# A helical minibinder against the phosphatase KdsC

The starting design was a 65-residue minibinder that laid its first and fourth helices against KdsC, the 3-deoxy-D-manno-octulosonate 8-phosphate phosphatase from Bacteroidales.

Target sequence: MSSIAYDLTQIKAFLFDIDGVLSRTTTLLGEDGNPLRTVNVRDGYALQYAVKRGYIVGIITGGYMPPMEARMAHLGVTEYYQQSRNKMRDLLKIMEKYRLAPHQVLYVGDDIPDIEVMRYVGLAVAPADASVEALEVADYISPVKSGEGIAREVIEQTLRAQGAWATQGEGLNW

Starting binder: SFAENFYKQFSSHGLSPEERAALERIVAALREGAPMEEFERIAAAFDPLIRRLSLRAIRKHLEAQ

Predicted complex (target, then binder):
Amino acid sequence: MSSIAYDLTQIKAFLFDIDGVLSRTTTLLGEDGNPLRTVNVRDGYALQYAVKRGYIVGIITGGYMPPMEARMAHLGVTEYYQQSRNKMRDLLKIMEKYRLAPHQVLYVGDDIPDIEVMRYVGLAVAPADASVEALEVADYISPVKSGEGIAREVIEQTLRAQGAWATQGEGLNW
Amino acid sequence: SFAENFYKQFSSHGLSPEERAALERIVAALREGAPMEEFERIAAAFDPLIRRLSLRAIRKHLEAQ
Repeated sequence: MSSIAYDLTQIKAFLFDIDGVLSRTTTLLGEDGNPLRTVNVRDGYALQYAVKRGYIVGIITGGYMPPMEARMAHLGVTEYYQQSRNKMRDLLKIMEKYRLAPHQVLYVGDDIPDIEVMRYVGLAVAPADASVEALEVADYISPVKSGEGIAREVIEQTLRAQGAWATQGEGLNW
Repeated sequence: SFAENFYKQFSSHGLSPEERAALERIVAALREGAPMEEFERIAAAFDPLIRRLSLRAIRKHLEAQ
């Protein structure tokens, strides 16, 4: 049951920004002057599940938060590019490493630093509360807001389209 | 199918009756193998955001054929 006008059977990689995507746009300031980030546990399940099913899952963020990096590593998300000053460069590194074509990549972004990447990938997704600029370049505008489960939404839809979602026994020990 | 997913994606946008009719015409045209120019004419009925999203999705679909 998919509501995305794209051939989801082509998708092999899920790439995400953190701020305004996996995390809410408003949060508390940390003691080191960096914003703390929110986490969504349903997103956490989906990220880990996709990794275990052999999908490429990665993070490209301009931000810096060591506990977030550690959480992603615990979920098995080892493609983690932080303090990114050029998101296209980091995207291309991932794509070269895994021999991905643009039509195989789903990217979720919410703001101006994501625009070039969103134009390049086969399936660009924006959360409902994304910037006007991100909404303009998206292929799919999710009804889900930043931090409220958008990774779960797009991973679940994609894996269902591929017959890979909710297979018995997988993910139970996480 | 693409046509079914297309219908679902764009039905969620709160379409006017005219836009809903355009959506249904696009779905029929996809099943008939219409050329891109026909989709551009039908999509003129959409507001600018929906028109852009819909034509982008159709163009990507047709290019993948």

On binder helix 1, F2 and F6 rested on target A5, K8 lay against target S3, and Q9 hydrogen-bonded to the target backbone at A5 and D139. On helix 4, L49, R52, L53, R56 and K60 faced the target stretch from E136 to I141. All structures and outcomes here were computed, and none was measured in a laboratory.

Each candidate carried a mutation in the binder and was compared with the incumbent, the best design up to that point.

## Helix 1 at target A5 and I141

The first candidate, F6W, enlarged the ring resting on target A5. It was computed to be strongly unfavorable. No reliable bound arrangement emerged, so contacts could not explain the result, though the indole may have been an awkward fit.

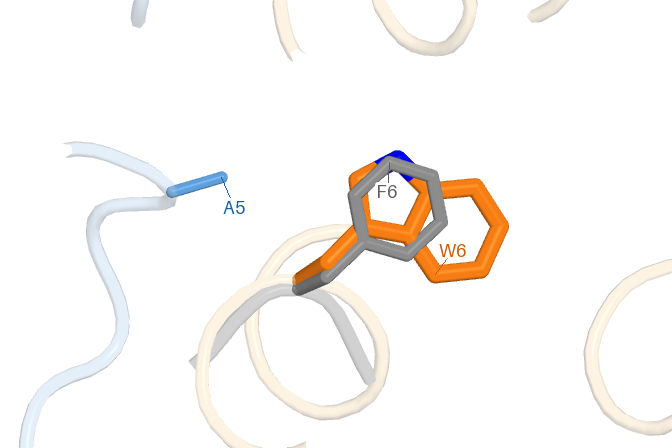
F6W beside target A5, with the old side chain in gray, the new one in orange and target residues in blue. Throughout, dashed lines are the polar contacts of just the one model drawn; the text goes by what most predictions agree on, which may be fewer bonds.

F6Q replaced the same ring on target A5 with a polar amide. This too came out as strongly unfavorable, with the binder's placement uncertain. Together, the mutations suggested a preference for a nonpolar group of about phenylalanine's size.

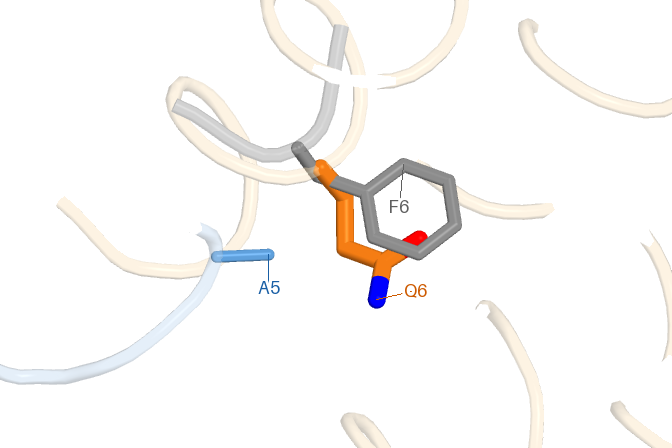
F6Q beside target A5.

S12R put a long, charged side chain where serine had made no lasting contact with the target. The mutation was computed to be favorable, and this candidate became the incumbent. R12 hydrogen-bonded to the backbone of target I141 and leaned on P143, while binder K8 gained contact with target M1. The added reach apparently outweighed the loss of binder R52's backbone bond to target E136 and binder R56's salt bridge to target D139.

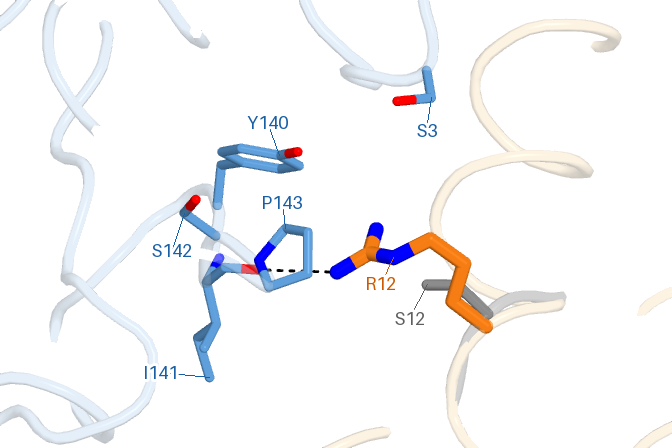
S12R with target S3, Y140, I141, S142 and P143.

## Helix 4 near target L135 and E136

L49E placed an acid where leucine had grazed target L135 and I141. The computed effect was unfavorable. E49 only brushed I141; binder R12 traded its bond to that residue for one to target Y140, and binder R52 lost a salt bridge to target E136. A negative charge probably suited this already acidic surface poorly.

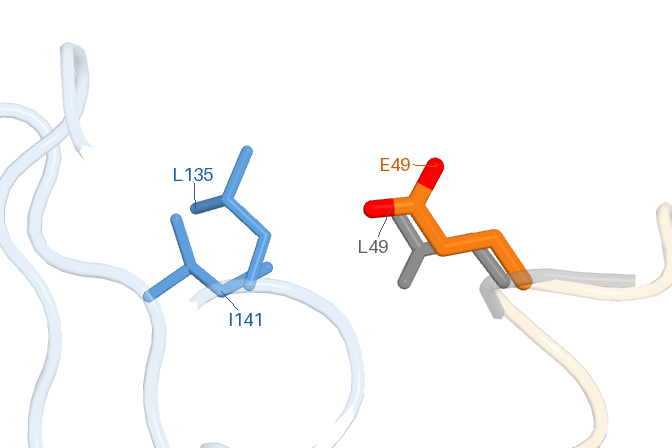
L49E with target L135 and I141.

R52F exchanged the arginine paired with target E136 for an aromatic ring, and was computed to be strongly unfavorable. F52 found no steady partner, and binder R56 lost its bond to the E136 backbone. New contacts along helix 1 evidently could not make up for these polar interactions.

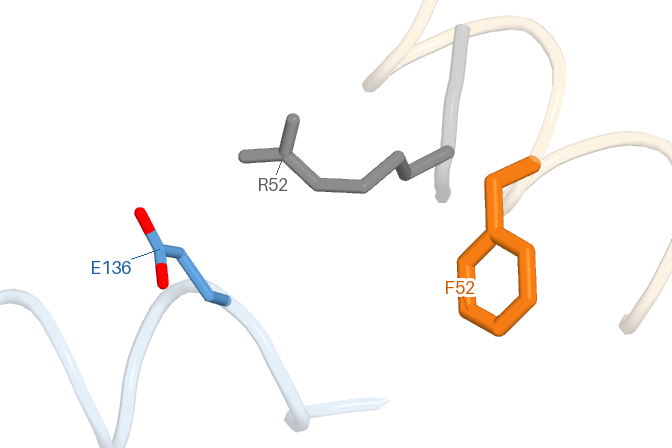
R52F beside target E136.

## Helix 1 along the target's N-terminus

Binder N5 lay against target S2, and N5F made it larger and nonpolar. The prediction was strongly unfavorable. With no trustworthy model of the complex, crowding of the target's N-terminal segment was only a guess at the cause.

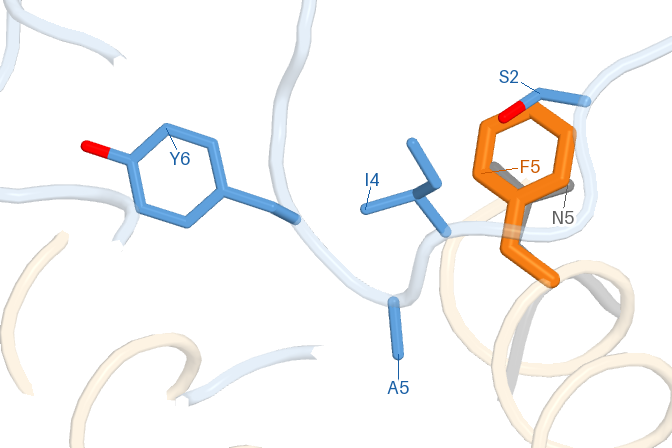
N5F with target S2, I4, A5 and Y6.

Q9W replaced the glutamine that bonded to the backbone of target A5 and D139 and rested on Y140. It was computed to be highly unfavorable, and the binder had no well-defined position. An amide can both donate and accept hydrogen bonds, a role the bulky indole presumably could not fill.

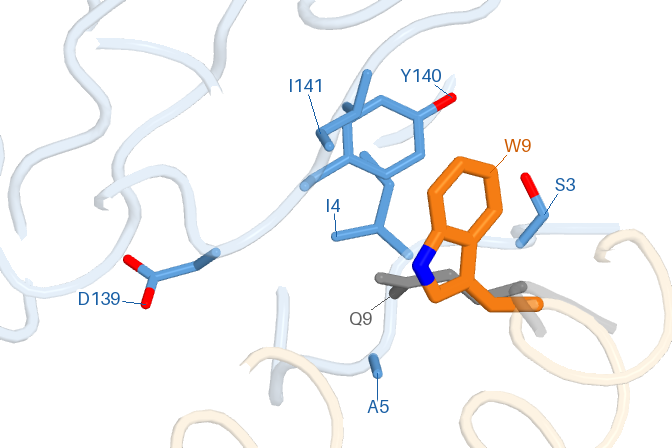
Q9W among target S3 to A5 and D139 to I141.

N5S shortened the side chain lying against target S2. This mutation was computed to be favorable and joined S12R in the incumbent. S5 hydrogen-bonded to the S2 backbone, and binder K8 gained a bond to the backbone of target M1. Read alongside N5F, this suggested that a small polar residue let the target's N-terminus settle against the helix.

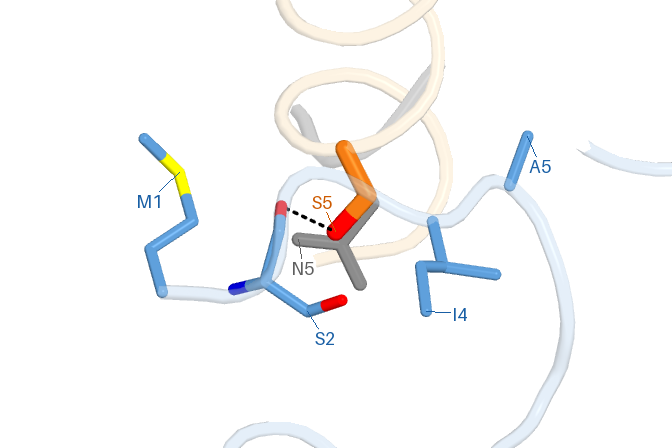
N5S with target M1, S2, I4 and A5.

## Around the ends of the helices

A64Y added a ring near the end of helix 4, where alanine had no persistent target contact. The computed effect was neutral, so the mutation was not kept. Y64 did reach target Y6 and H103, but this peripheral contact seemed to add little.

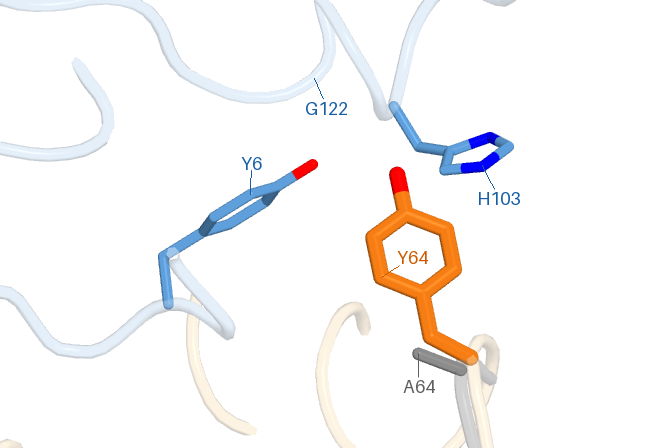
A64Y with target Y6, H103 and G122.

E4R reversed the charge of a helix 1 residue that skimmed target M1. The prediction was essentially unchanged, and the incumbent stayed. R4 lay more fully against M1, though extra packing on a probably mobile chain end may have been worth little.

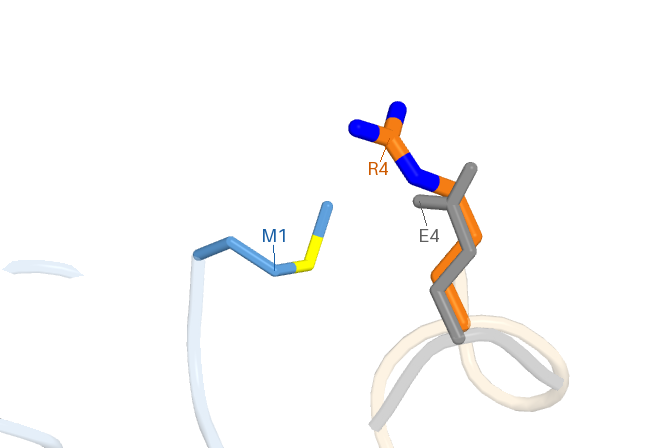
E4R beside target M1.

In the loop after helix 1, H13F replaced a histidine resting on target I141. It was computed to be neutral and was left behind. F13 made no consistent contact, which implied that the histidine's packing was dispensable.

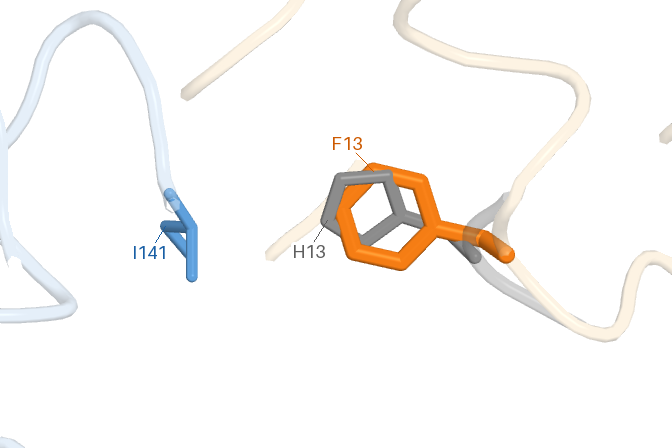
H13F beside target I141.

## The target segment from L135 to P143

R52Y offered a phenol in place of the arginine salt-bridged to target E136. The result was computed to be strongly unfavorable. Y52 hardly reached E136, and binder R56 gained a salt bridge to target D139 but lost its hold on E136, V137 and A138. Both aromatic replacements thus removed a charge pair and disturbed R56, a plausible shared cause.

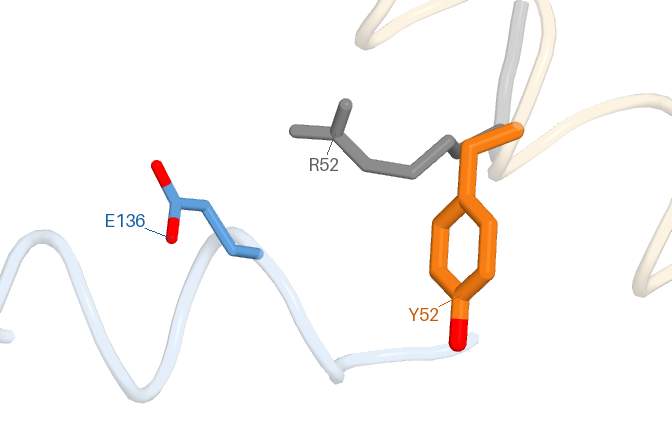
R52Y beside target E136.

R12W altered an arginine that, in this incumbent, hydrogen-bonded to target Y140 and lay against Y140 and P143. It made no appreciable computed difference, and arginine was retained. W12 bonded to the backbone of target I141 and covered I141, S142 and P143. Reach and a hydrogen-bond donor therefore seemed to matter more here than charge.

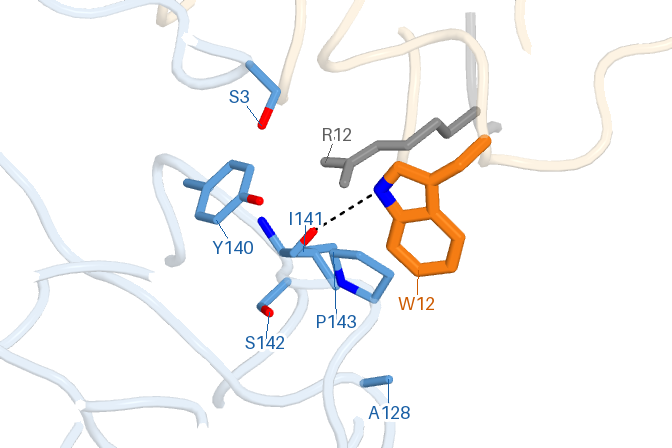
R12W with target S3, A128 and Y140 to P143.

Q9A trimmed away the amide that linked the backbone of target A5 and D139 beside Y140. The computed outcome was strongly unfavorable. A9 touched target S3 and A5 without those bonds, and binder F6, K8 and R12 all lost contacts. Since both a larger and a smaller residue fared badly, glutamine's bridge probably held helix 1 in register.

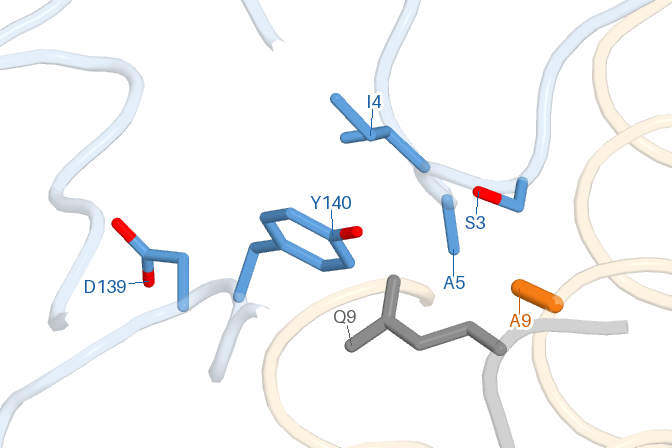
Q9A with target S3, I4, A5, D139 and Y140.

R56H shortened the helix 4 residue that bonded to the backbone of target E136 and A138 and lay over V137. This was computed to be strongly unfavorable. H56 bonded to target D139 instead, while binder R52 took over the vacated backbone sites. Histidine likely lacked the length and steady positive charge needed at the end of this target helix.

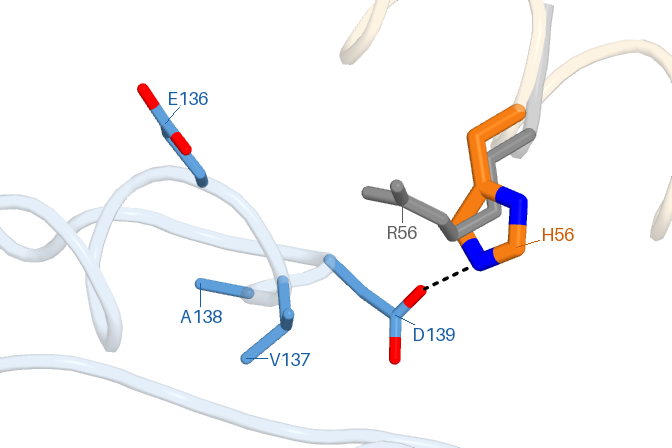
R56H with target E136, V137, A138 and D139.

L53R introduced a charge where leucine had rested on target I141. The change was computed to be favorable and was carried into the incumbent. R53 kept the I141 contact, lay against target D139 and bonded to the backbone of L135 and A138. Binder R56 shifted a bond from target E136 to V137, and binder F2 gained contact with target Y6. Arginine's aliphatic stem apparently stood in for leucine while its tip reached exposed carbonyls.

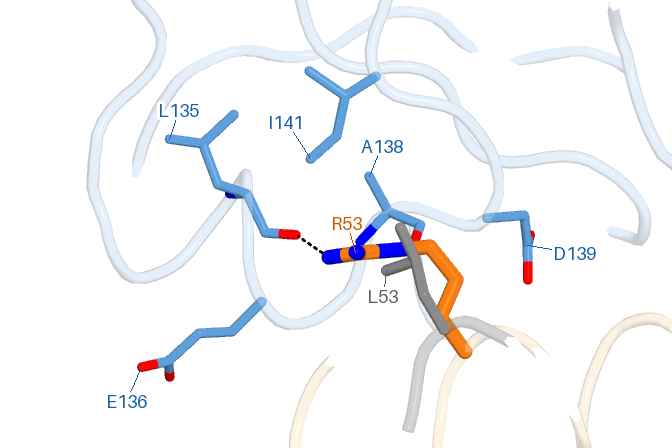
L53R with target L135, E136, A138, D139 and I141.

## The aromatic residues over target A5

F2A removed the ring now lying on target A5 and Y6. The prediction was strongly unfavorable. A2 made no lasting contact, binder R53 lost its packing against target D139, and binder H61 lost a hydrogen bond to target D7. The ring may therefore have helped to seat both helices.

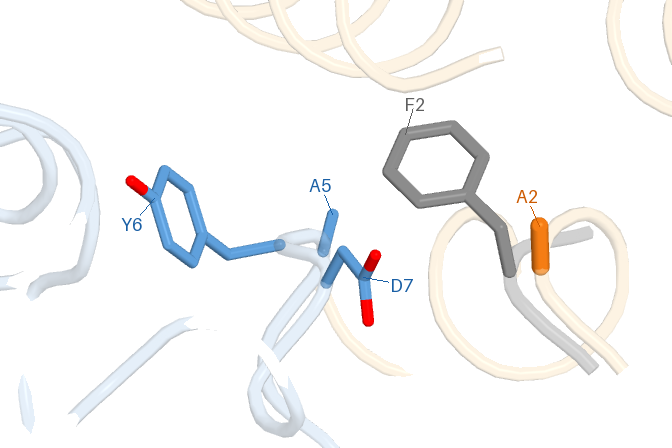
F2A with target A5, Y6 and D7.

F6W was tried on the current incumbent, again enlarging the ring over target A5. It was computed to be unfavorable, though less severely than before. W6 stayed on A5, but binder K8 lost its bond to target M1 and binder R12 left target P143, suggesting that the larger ring nudged helix 1 aside.

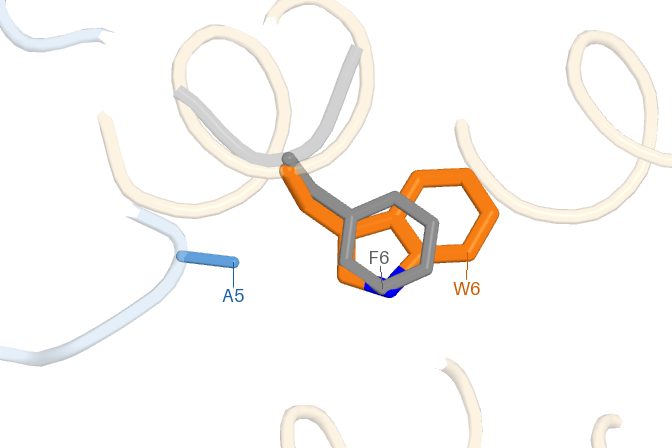
F6W beside target A5.

## The whole interface

The best design was N5S+S12R+L53R. It was computed to be far more favorable than the start, with a confidently predicted interface.

Final binder: SFAESFYKQFSRHGLSPEERAALERIVAALREGAPMEEFERIAAAFDPLIRRRSLRAIRKHLEAQ

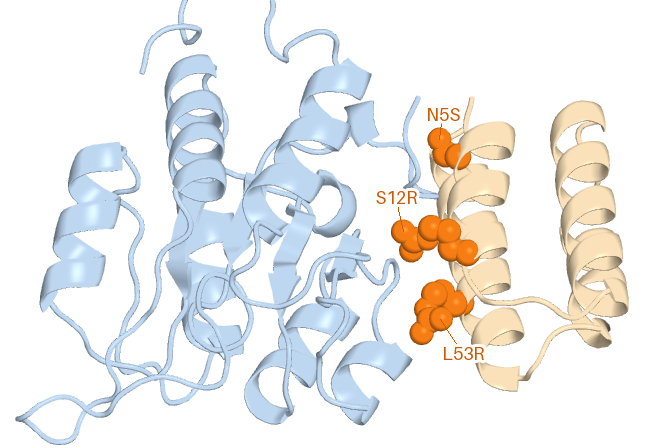
The final complex, with the target in pale blue, the binder in pale orange and the side chains that differ from the start as orange spheres.

The predictions favored a binder that hydrogen-bonded to exposed target backbone, both at the N-terminus and from L135 to I141. On binder helix 1, that meant a bridging glutamine at 9, a small polar serine at 5 and a long donor, arginine or tryptophan, at 12, supported by phenylalanines at 2 and 6 over target A5. On helix 4, they favored arginines at 53 and 56, with the untested K60 joining R56 in pairing with target D139. Arginine was also preferred at 52, although it was tested only before L53R and was not among the final contacts.

The predictions argued against an acid at 49, aromatics at 5, 9 or 52, tryptophan or glutamine at 6, and shorter side chains at 2, 9 or 56. Mutations at the peripheral positions 4, 13 and 64 brought no computed benefit.